# Design review of a minibinder against a Vibrio DUF3024 protein

The binder covered a surface of strands and neighbouring loops on a DUF3024 domain-containing protein from Vibrio. The strands presented a mixture of charged, polar and nonpolar side chains, while the loops, including one near the C-terminus, added several hydrophobic ones.

Target sequence: MGLVSLLQRQVESRAQLICKQRNQSTPAELGKASYETMSNGVIFIKQHFLLDSTHCDYMNPVAKVSWNGKLNQWQLFLPHHSEIDRWLPYPFLAQSSDLTAIMREIDKDPKSMFWLD

Starting binder, 65 residues: SEEERAEEEEERIVKRIRKEYPGDLKAAIKATIEAFREKRKAAKSSKMRQFYWRLAAGFIYKLNQ

Backbone model:
Amino acid sequence: MGLVSLLQRQVESRAQLICKQRNQSTPAELGKASYETMSNGVIFIKQHFLLDSTHCDYMNPVAKVSWNGKLNQWQLFLPHHSEIDRWLPYPFLAQSSDLTAIMREIDKDPKSMFWLD
Amino acid sequence: SEEERAEEEEERIVKRIRKEYPGDLKAAIKATIEAFREKRKAAKSSKMRQFYWRLAAGFIYKLNQ
Repeated sequence: MGLVSLLQRQVESRAQLICKQRNQSTPAELGKASYETMSNGVIFIKQHFLLDSTHCDYMNPVAKVSWNGKLNQWQLFLPHHSEIDRWLPYPFLAQSSDLTAIMREIDKDPKSMFWLD
Repeated sequence: SEEERAEEEEERIVKRIRKEYPGDLKAAIKATIEAFREKRKAAKSSKMRQFYWRLAAGFIYKLNQ
């Protein structure tokens, strides 16, 4: 098993835990946390449900975490507000080798820039 | 169109709030963010809720630059 495969499993496991914890502690009317996998990371998503909490009404990406093998760093991004698939570096922790620091920043959202609660 | 009316309303909101906070751009941006959060809560369609979500996100990013 290669290093990239191990890193991908780690980031997916951490993303799942964060989404689970947020969904347990956040009212459903503020939306539900989820994530999508990509080949070198994850994209965190906020899903919104209107009257029927079993059907997603709309969703927004909130963060991307990706491994940069040339830098040996995890990179943390915010979605561009209008350009689809454009990502902007998160200004307060754009990269780190410490995945725990990246995930804590997303979970705690100290600058209120990811989840927009 | 609904999109054109929404863009015109967005521009009116931004201009009004800037006049309310002369010489304090950061306060104007914070108030604009809150105005768009209220518009999102009141919006009836998912398209309009996403529109106001993105507007607020853009101003939050600007506030933190």

All structures and binding outcomes described here were computed, and none was measured. At the start, the binder's third helix formed the interface, running from Ser46 on the target's Tyr58 to Asn64 on the target's Phe92 and Met113. In each round, a script made one or more replacements in the baseline, the best binder up to that point.

Round 1. Arg40Lys and Trp53Ser together were predicted to weaken binding greatly. In helix 3, Trp53 had rested against the target's Lys46, His48, Asn60, Val62 and Leu116, whereas Arg40 in helix 2 had only grazed the surface. The variant could not be placed reliably on the target. Losing the broad indole ring was the likelier cause, although the two replacements were not separated.

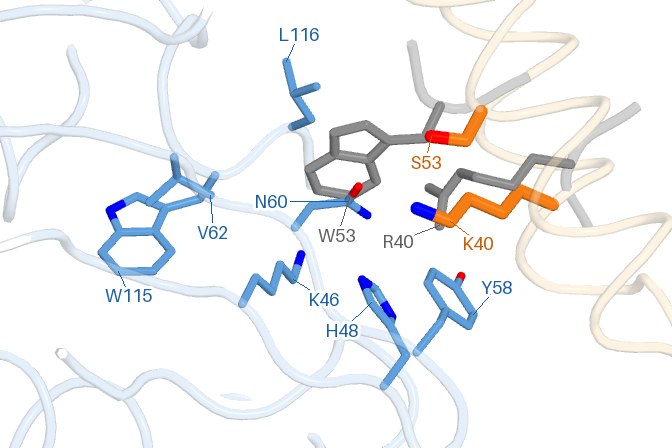
Trp53Ser and Arg40Lys near target Lys46, His48, Tyr58 and Leu116, with old side chains gray, new ones orange and target residues blue. The close-ups each come from a single predicted structure, whose polar contacts are dashed; the text counts only contacts that most of the models share.

Round 2. The predicted effect of Arg49His, Trp53Arg and Ile60Glu, all in helix 3, was strongly negative. Arg49 had formed a salt bridge with the target's Asp57, and Ile60 had touched its Met113. No dependable complex emerged. Histidine, short and mostly neutral, probably could not keep the salt bridge, while the other two replacements put charges where nonpolar side chains had been packed.

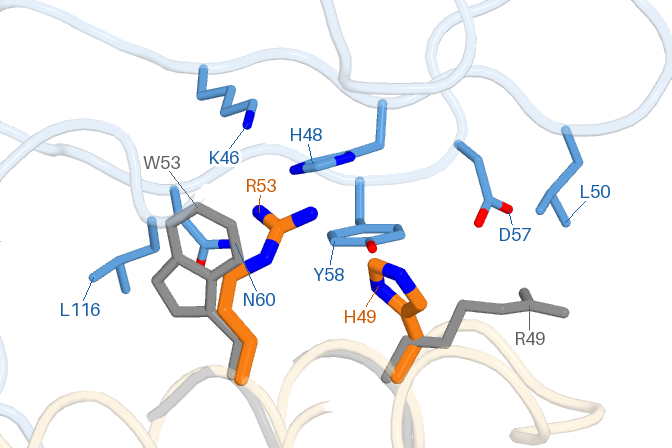
Trp53Arg and Arg49His beside target His48, Asp57, Tyr58 and Leu116.

Round 3. Trp53Thr alone was predicted to impair binding severely. With no other change, the binder lost its well-defined position on the target. Threonine is small and branched, and presumably could not span the gap from the target's strand residues to its Leu116 as tryptophan had.

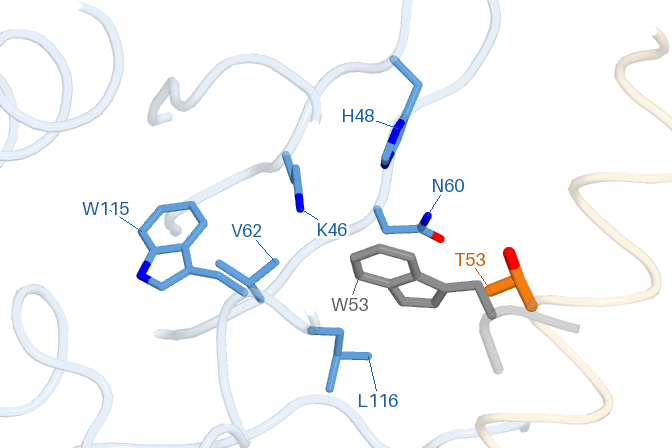
Trp53Thr among target Lys46, His48, Asn60, Val62 and Leu116.

Round 4. With Arg49Leu and Gln50Lys, predicted affinity was much lower. Gln50 in helix 3 had lain against the target's Tyr58 and hydrogen-bonded to its Asn60 and the backbone of its Met59. The variant's contacts were uncertain. Leucine could not supply Arg49's salt bridge, and lysine, unlike glutamine, cannot accept a side-chain hydrogen bond, so either replacement could have been responsible.

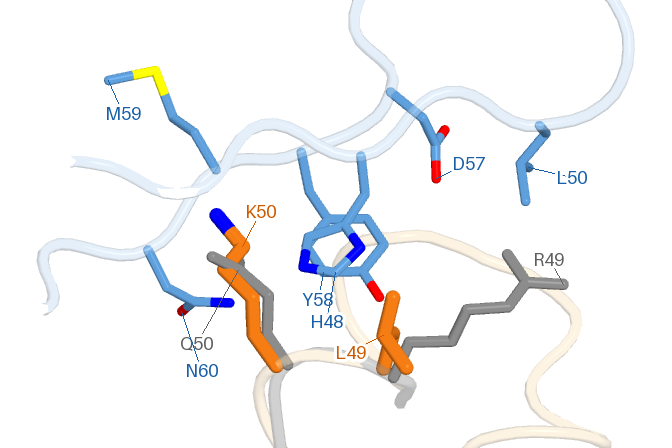
Gln50Lys and Arg49Leu with target Asp57, Tyr58, Met59 and Asn60.

Round 5. Ser46Phe, Trp53Tyr and Arg54Gln had a large negative predicted effect. Along helix 3, Ser46 had met the target's Tyr58 and Arg54 its His81, but the variant found no trustworthy placement. Keeping an aromatic ring at binder position 53 was not enough in this combination, though added bulk at 46 or lost charge at 54 may also have mattered.

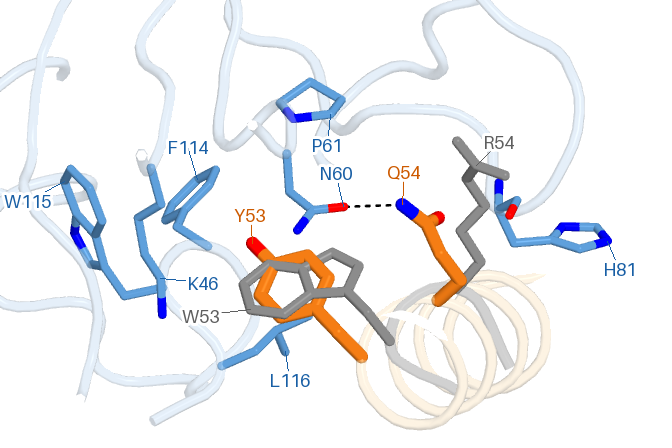
Trp53Tyr and Arg54Gln near target Lys46, Asn60, His81 and Leu116.

Round 6. Gln50Met, Asn64Gln and Gln65Met were predicted to weaken binding sharply. Gln65, in the binder's terminal loop, had made no lasting contact, so suspicion fell on the other two. Methionine lacked the amide behind Gln50's hydrogen bonds, and glutamine lengthened the side chain facing the target's Phe92 and Met113. The modelled complex was too uncertain to distinguish these explanations.

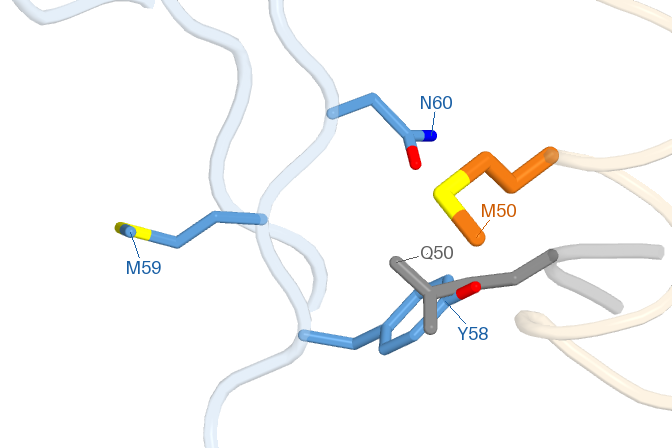
Gln50Met beside target Tyr58, Met59 and Asn60.

Round 7. Predicted affinity was far lower with Arg54Met, Tyr61Pro and Asn64Tyr. Tyr61 had nestled against the target's Leu78, Leu88 and Met113 and hydrogen-bonded to the backbone of its Pro89. No reliable arrangement remained. Proline removed that ring and probably distorted helix 3, although its share of the loss was not isolated.

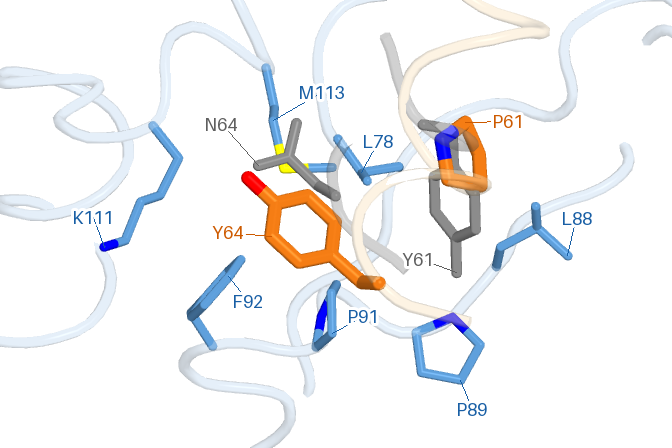
Asn64Tyr and Tyr61Pro with target Leu78, Leu88, Phe92 and Met113.

Round 8. Gln50Asp with Trp53Phe was predicted to impair binding heavily. The new contacts could not be established. Phenylalanine offered a smaller ring than tryptophan, and aspartate brought a negative charge toward the strand carrying the target's Asp57, both plausible costs. The starting design remained the baseline.

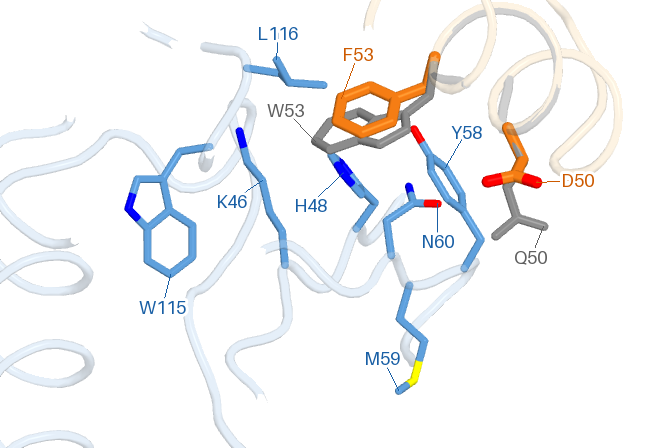
Trp53Phe and Gln50Asp near target His48, Tyr58, Asn60 and Leu116.

Round 9. Gln50Ser alone was predicted to strengthen binding greatly. Serine kept the packing against the target's Tyr58 and the hydrogen bond to its Asn60, but gave up the bond to its Met59 backbone. The binder's Ser46 moved from target Tyr58 to target Asp57, gaining a backbone hydrogen bond there, and Trp53 now reached Tyr58, while Ile60 lost touch with target Met113. The shorter polar side chain may have let the helix settle more favorably against the strand. This variant became the baseline.

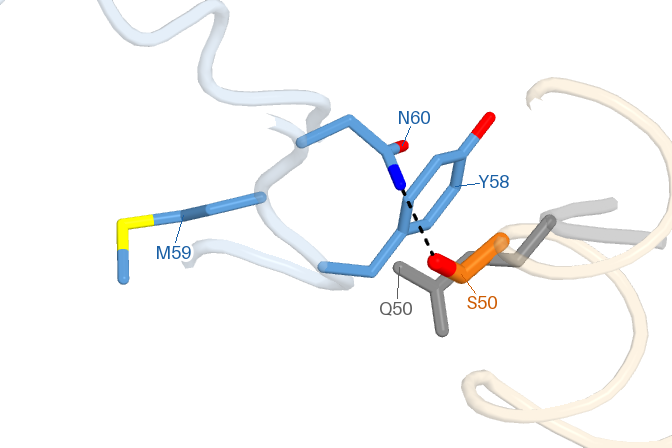
Gln50Ser beside target Tyr58, Met59 and Asn60.

Round 10. The predicted effect of Arg40Trp was strongly negative. Arg40 had merely brushed the target's Tyr58, yet the variant had no convincing position on the target. So light a contact did not explain the size of the loss; a rigid ring may have crowded the interface, or the charge may have mattered.

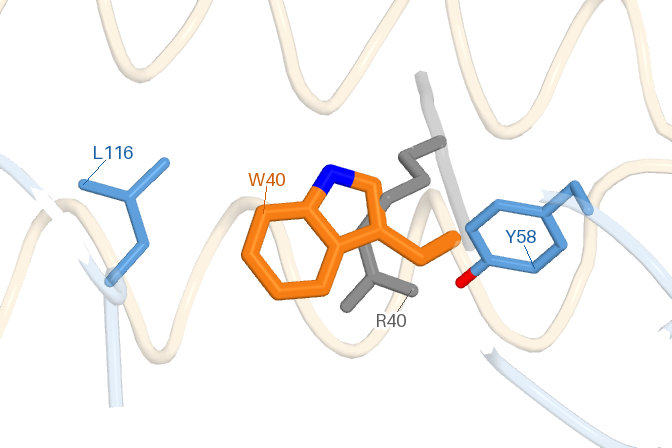
Arg40Trp with target Tyr58 and Leu116.

Round 11. Arg49Ile, Ser50Thr and Ala56Arg gave much lower predicted affinity. Arg49 and Ser50 had engaged the target's Asp57, Tyr58 and Asn60, while Ala56, also in helix 3, had no regular partner. The variant's placement was unresolved. Possible causes included the lost salt bridge and two adjacent beta-branched residues, which tend to suit helices poorly.

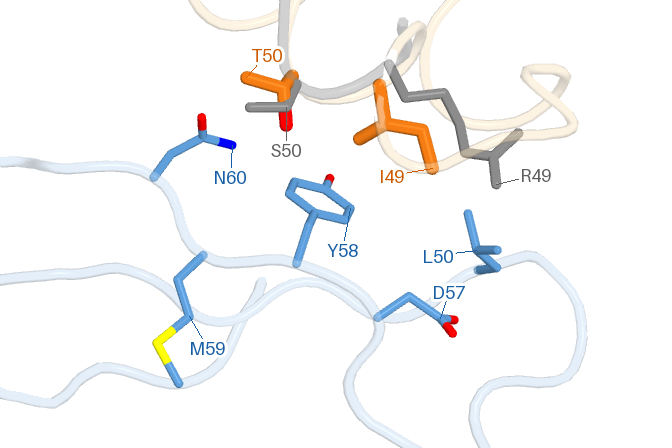
Arg49Ile and Ser50Thr near target Asp57, Tyr58 and Asn60.

Round 12. Ile60His was predicted to weaken binding substantially. Histidine still lay against the target's Leu116, as isoleucine had in the baseline, but the binder shifted on the target. Preserving a contact was therefore not sufficient, and the polar, flat imidazole probably matched this hydrophobic spot less well than an aliphatic side chain.

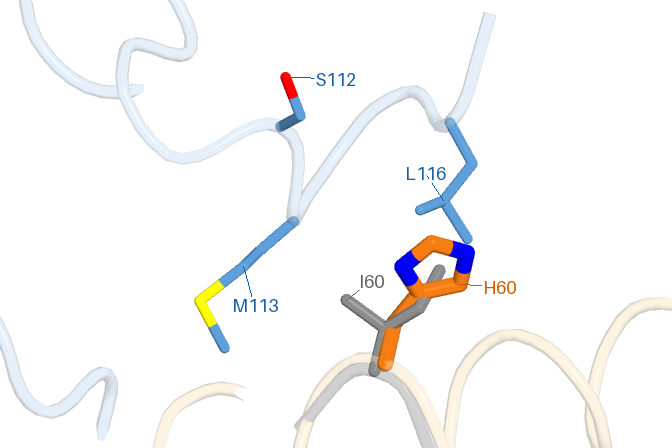
Ile60His beside target Ser112, Met113 and Leu116.

Round 13. Trp53Leu and Ile60Phe together had a large negative predicted effect. Both original residues had leaned on the target's Leu116, with Trp53 also covering its His48, Tyr58, Asn60 and Val62. Although both replacements were hydrophobic, no credible complex resulted, suggesting that size and shape mattered at one or both positions.

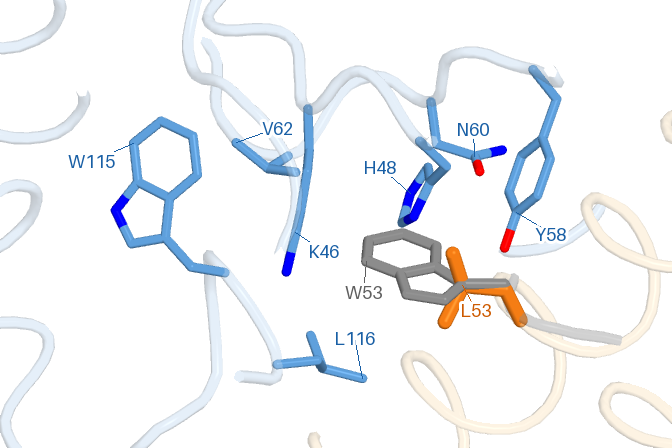
Trp53Leu among target His48, Tyr58, Asn60, Val62 and Leu116.

Round 14. Ser50Tyr with Tyr61Val was predicted to impair binding severely. In the baseline, Tyr61 had contacted the target's Leu78, Leu88, Pro91 and Met113 and bonded to its Pro89 backbone. Valine had neither that reach nor a hydroxyl, and tyrosine may have been too bulky for serine's place against target Tyr58. Without a reliable structure, both remained inferences.

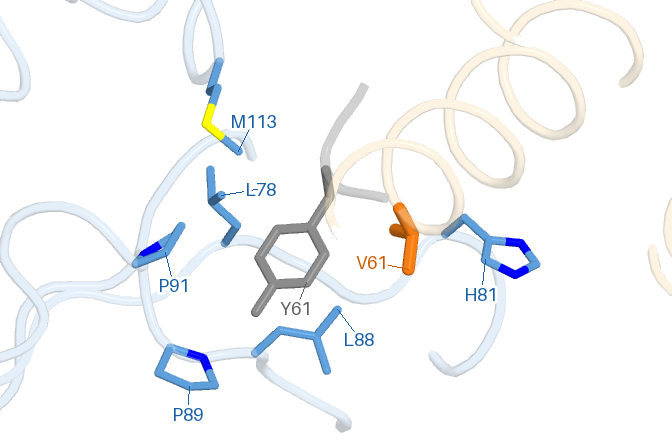
Tyr61Val with target Leu78, Leu88, Pro89, Pro91 and Met113.

Round 15. Arg5Glu and Glu10Leu gave higher predicted affinity. Neither helix 1 position touched the target consistently, before or after. Helix 2, however, gained contacts: Ile33 with target Leu116, Arg37 with target Leu30, and a hydrogen bond from Arg40 to target Tyr58. Meanwhile, the binder's Trp53, Arg54 and Leu55 lost contact with the target's Tyr58, Asn60 and His81, respectively. The benefit appeared indirect, perhaps through an adjustment of the helical bundle, and both replacements entered the baseline.

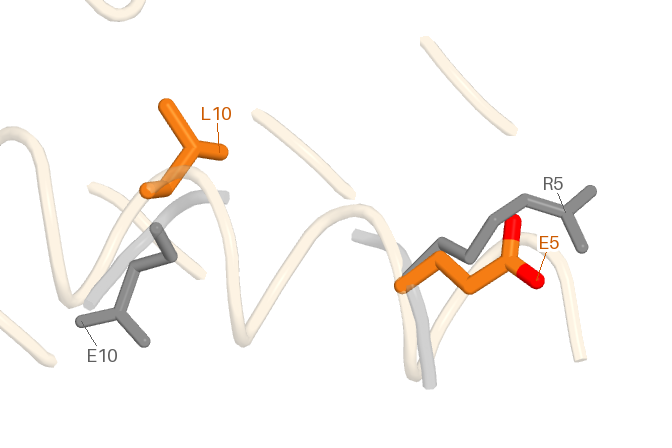
Arg5Glu and Glu10Leu on the binder, with no target residue near enough to be shown.

Round 16. Arg40Val, Ser50Ala and Trp53Met were predicted to weaken binding greatly. Valine and alanine could not provide the side-chain hydrogen bonds to the target's Tyr58 and Asn60. Methionine replaced a ring that had lain against the target's Lys46, His48, Asn60, Trp115 and Leu116. Any of these losses could have left the variant without a settled position.

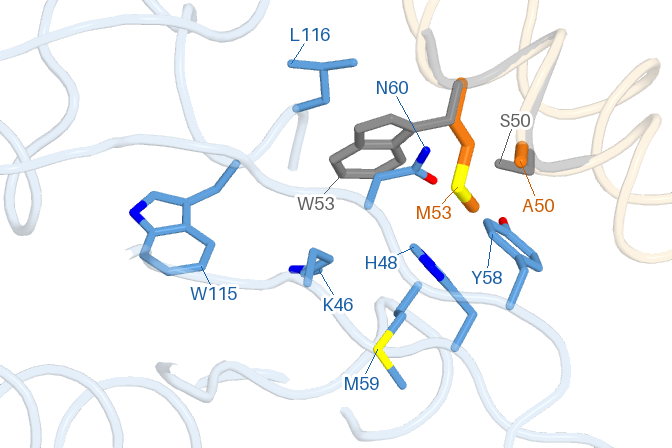
Trp53Met and Ser50Ala near target His48, Tyr58, Asn60 and Leu116.

Round 17. The predicted effect of Val14Lys, Phe51Gln and Lys62Glu was positive. Position 14 in helix 1 and positions 51 and 62 in helix 3 had no persistent target contact in either design. The only interface change, Arg37 leaving the target's Leu30, did not explain the gain. Exchanging two hydrophobic residues for polar ones may have suited the binder itself. All three replacements were kept.

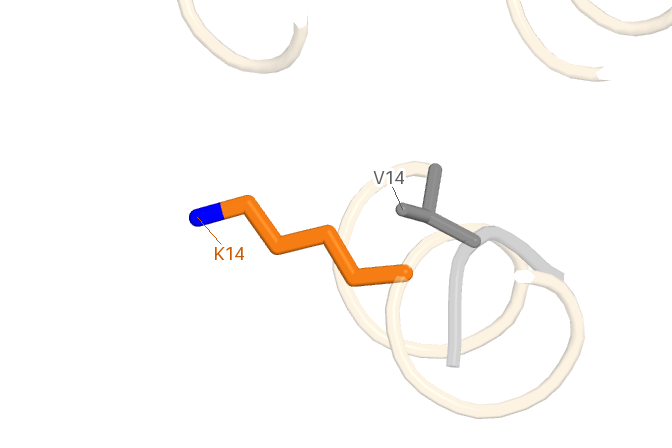
Val14Lys on the binder, with no target residue near enough to be shown.

The best design was that of round 17, carrying Arg5Glu, Glu10Leu, Val14Lys, Gln50Ser, Phe51Gln and Lys62Glu. Its predicted affinity was much higher than the starting design's, and its interface was modelled with confidence.

Final binder sequence: SEEEEAEEELERIKKRIRKEYPGDLKAAIKATIEAFREKRKAAKSSKMRSQYWRLAAGFIYELNQ

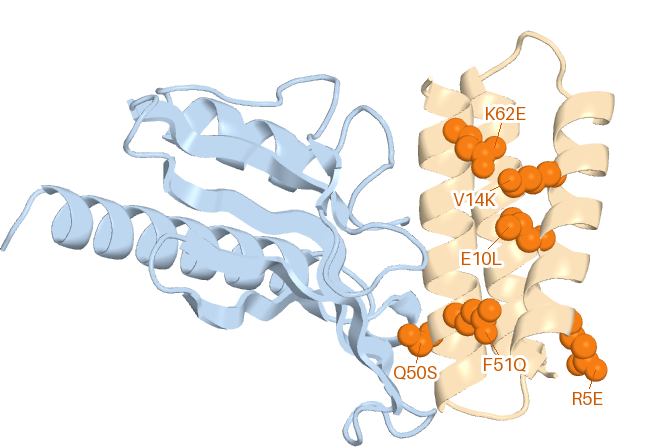
The whole final complex, with the target pale blue, the binder pale orange and side chains that differ from the start as orange spheres.

For this target, the predictions favored a helix centred on tryptophan at binder position 53, spanning the target's His48, Asn60, Val62 and Leu116. On one side they favored polar chemistry: Arg49 for the salt bridge to target Asp57, and a small hydrogen-bonding serine at 50 against target Tyr58 and Asn60. On the other, the best design kept an aliphatic Ile60 on target Met113 and Leu116, and an aromatic Tyr61 on target Leu78, Leu88 and Met113. The binder's Ser46, Arg54 and Asn64 lined the edges at the target's Asp57, His81 and Phe92, respectively, while helix 2 added Ile33 on target Leu116 and Asp117, and Arg40 bonded to target Tyr58.

The clearest things to avoid were threonine at binder position 53, tryptophan at 40 and histidine at 60, each predicted to be very costly alone. Every other replacement of Trp53, and every replacement of Ser46, Arg49, Arg54, Tyr61 or Asn64, also fared poorly, but only in combinations, so their individual costs remained uncertain. The predictions also rewarded two sets of replacements away from the interface, both of which left the contact residues themselves unchanged.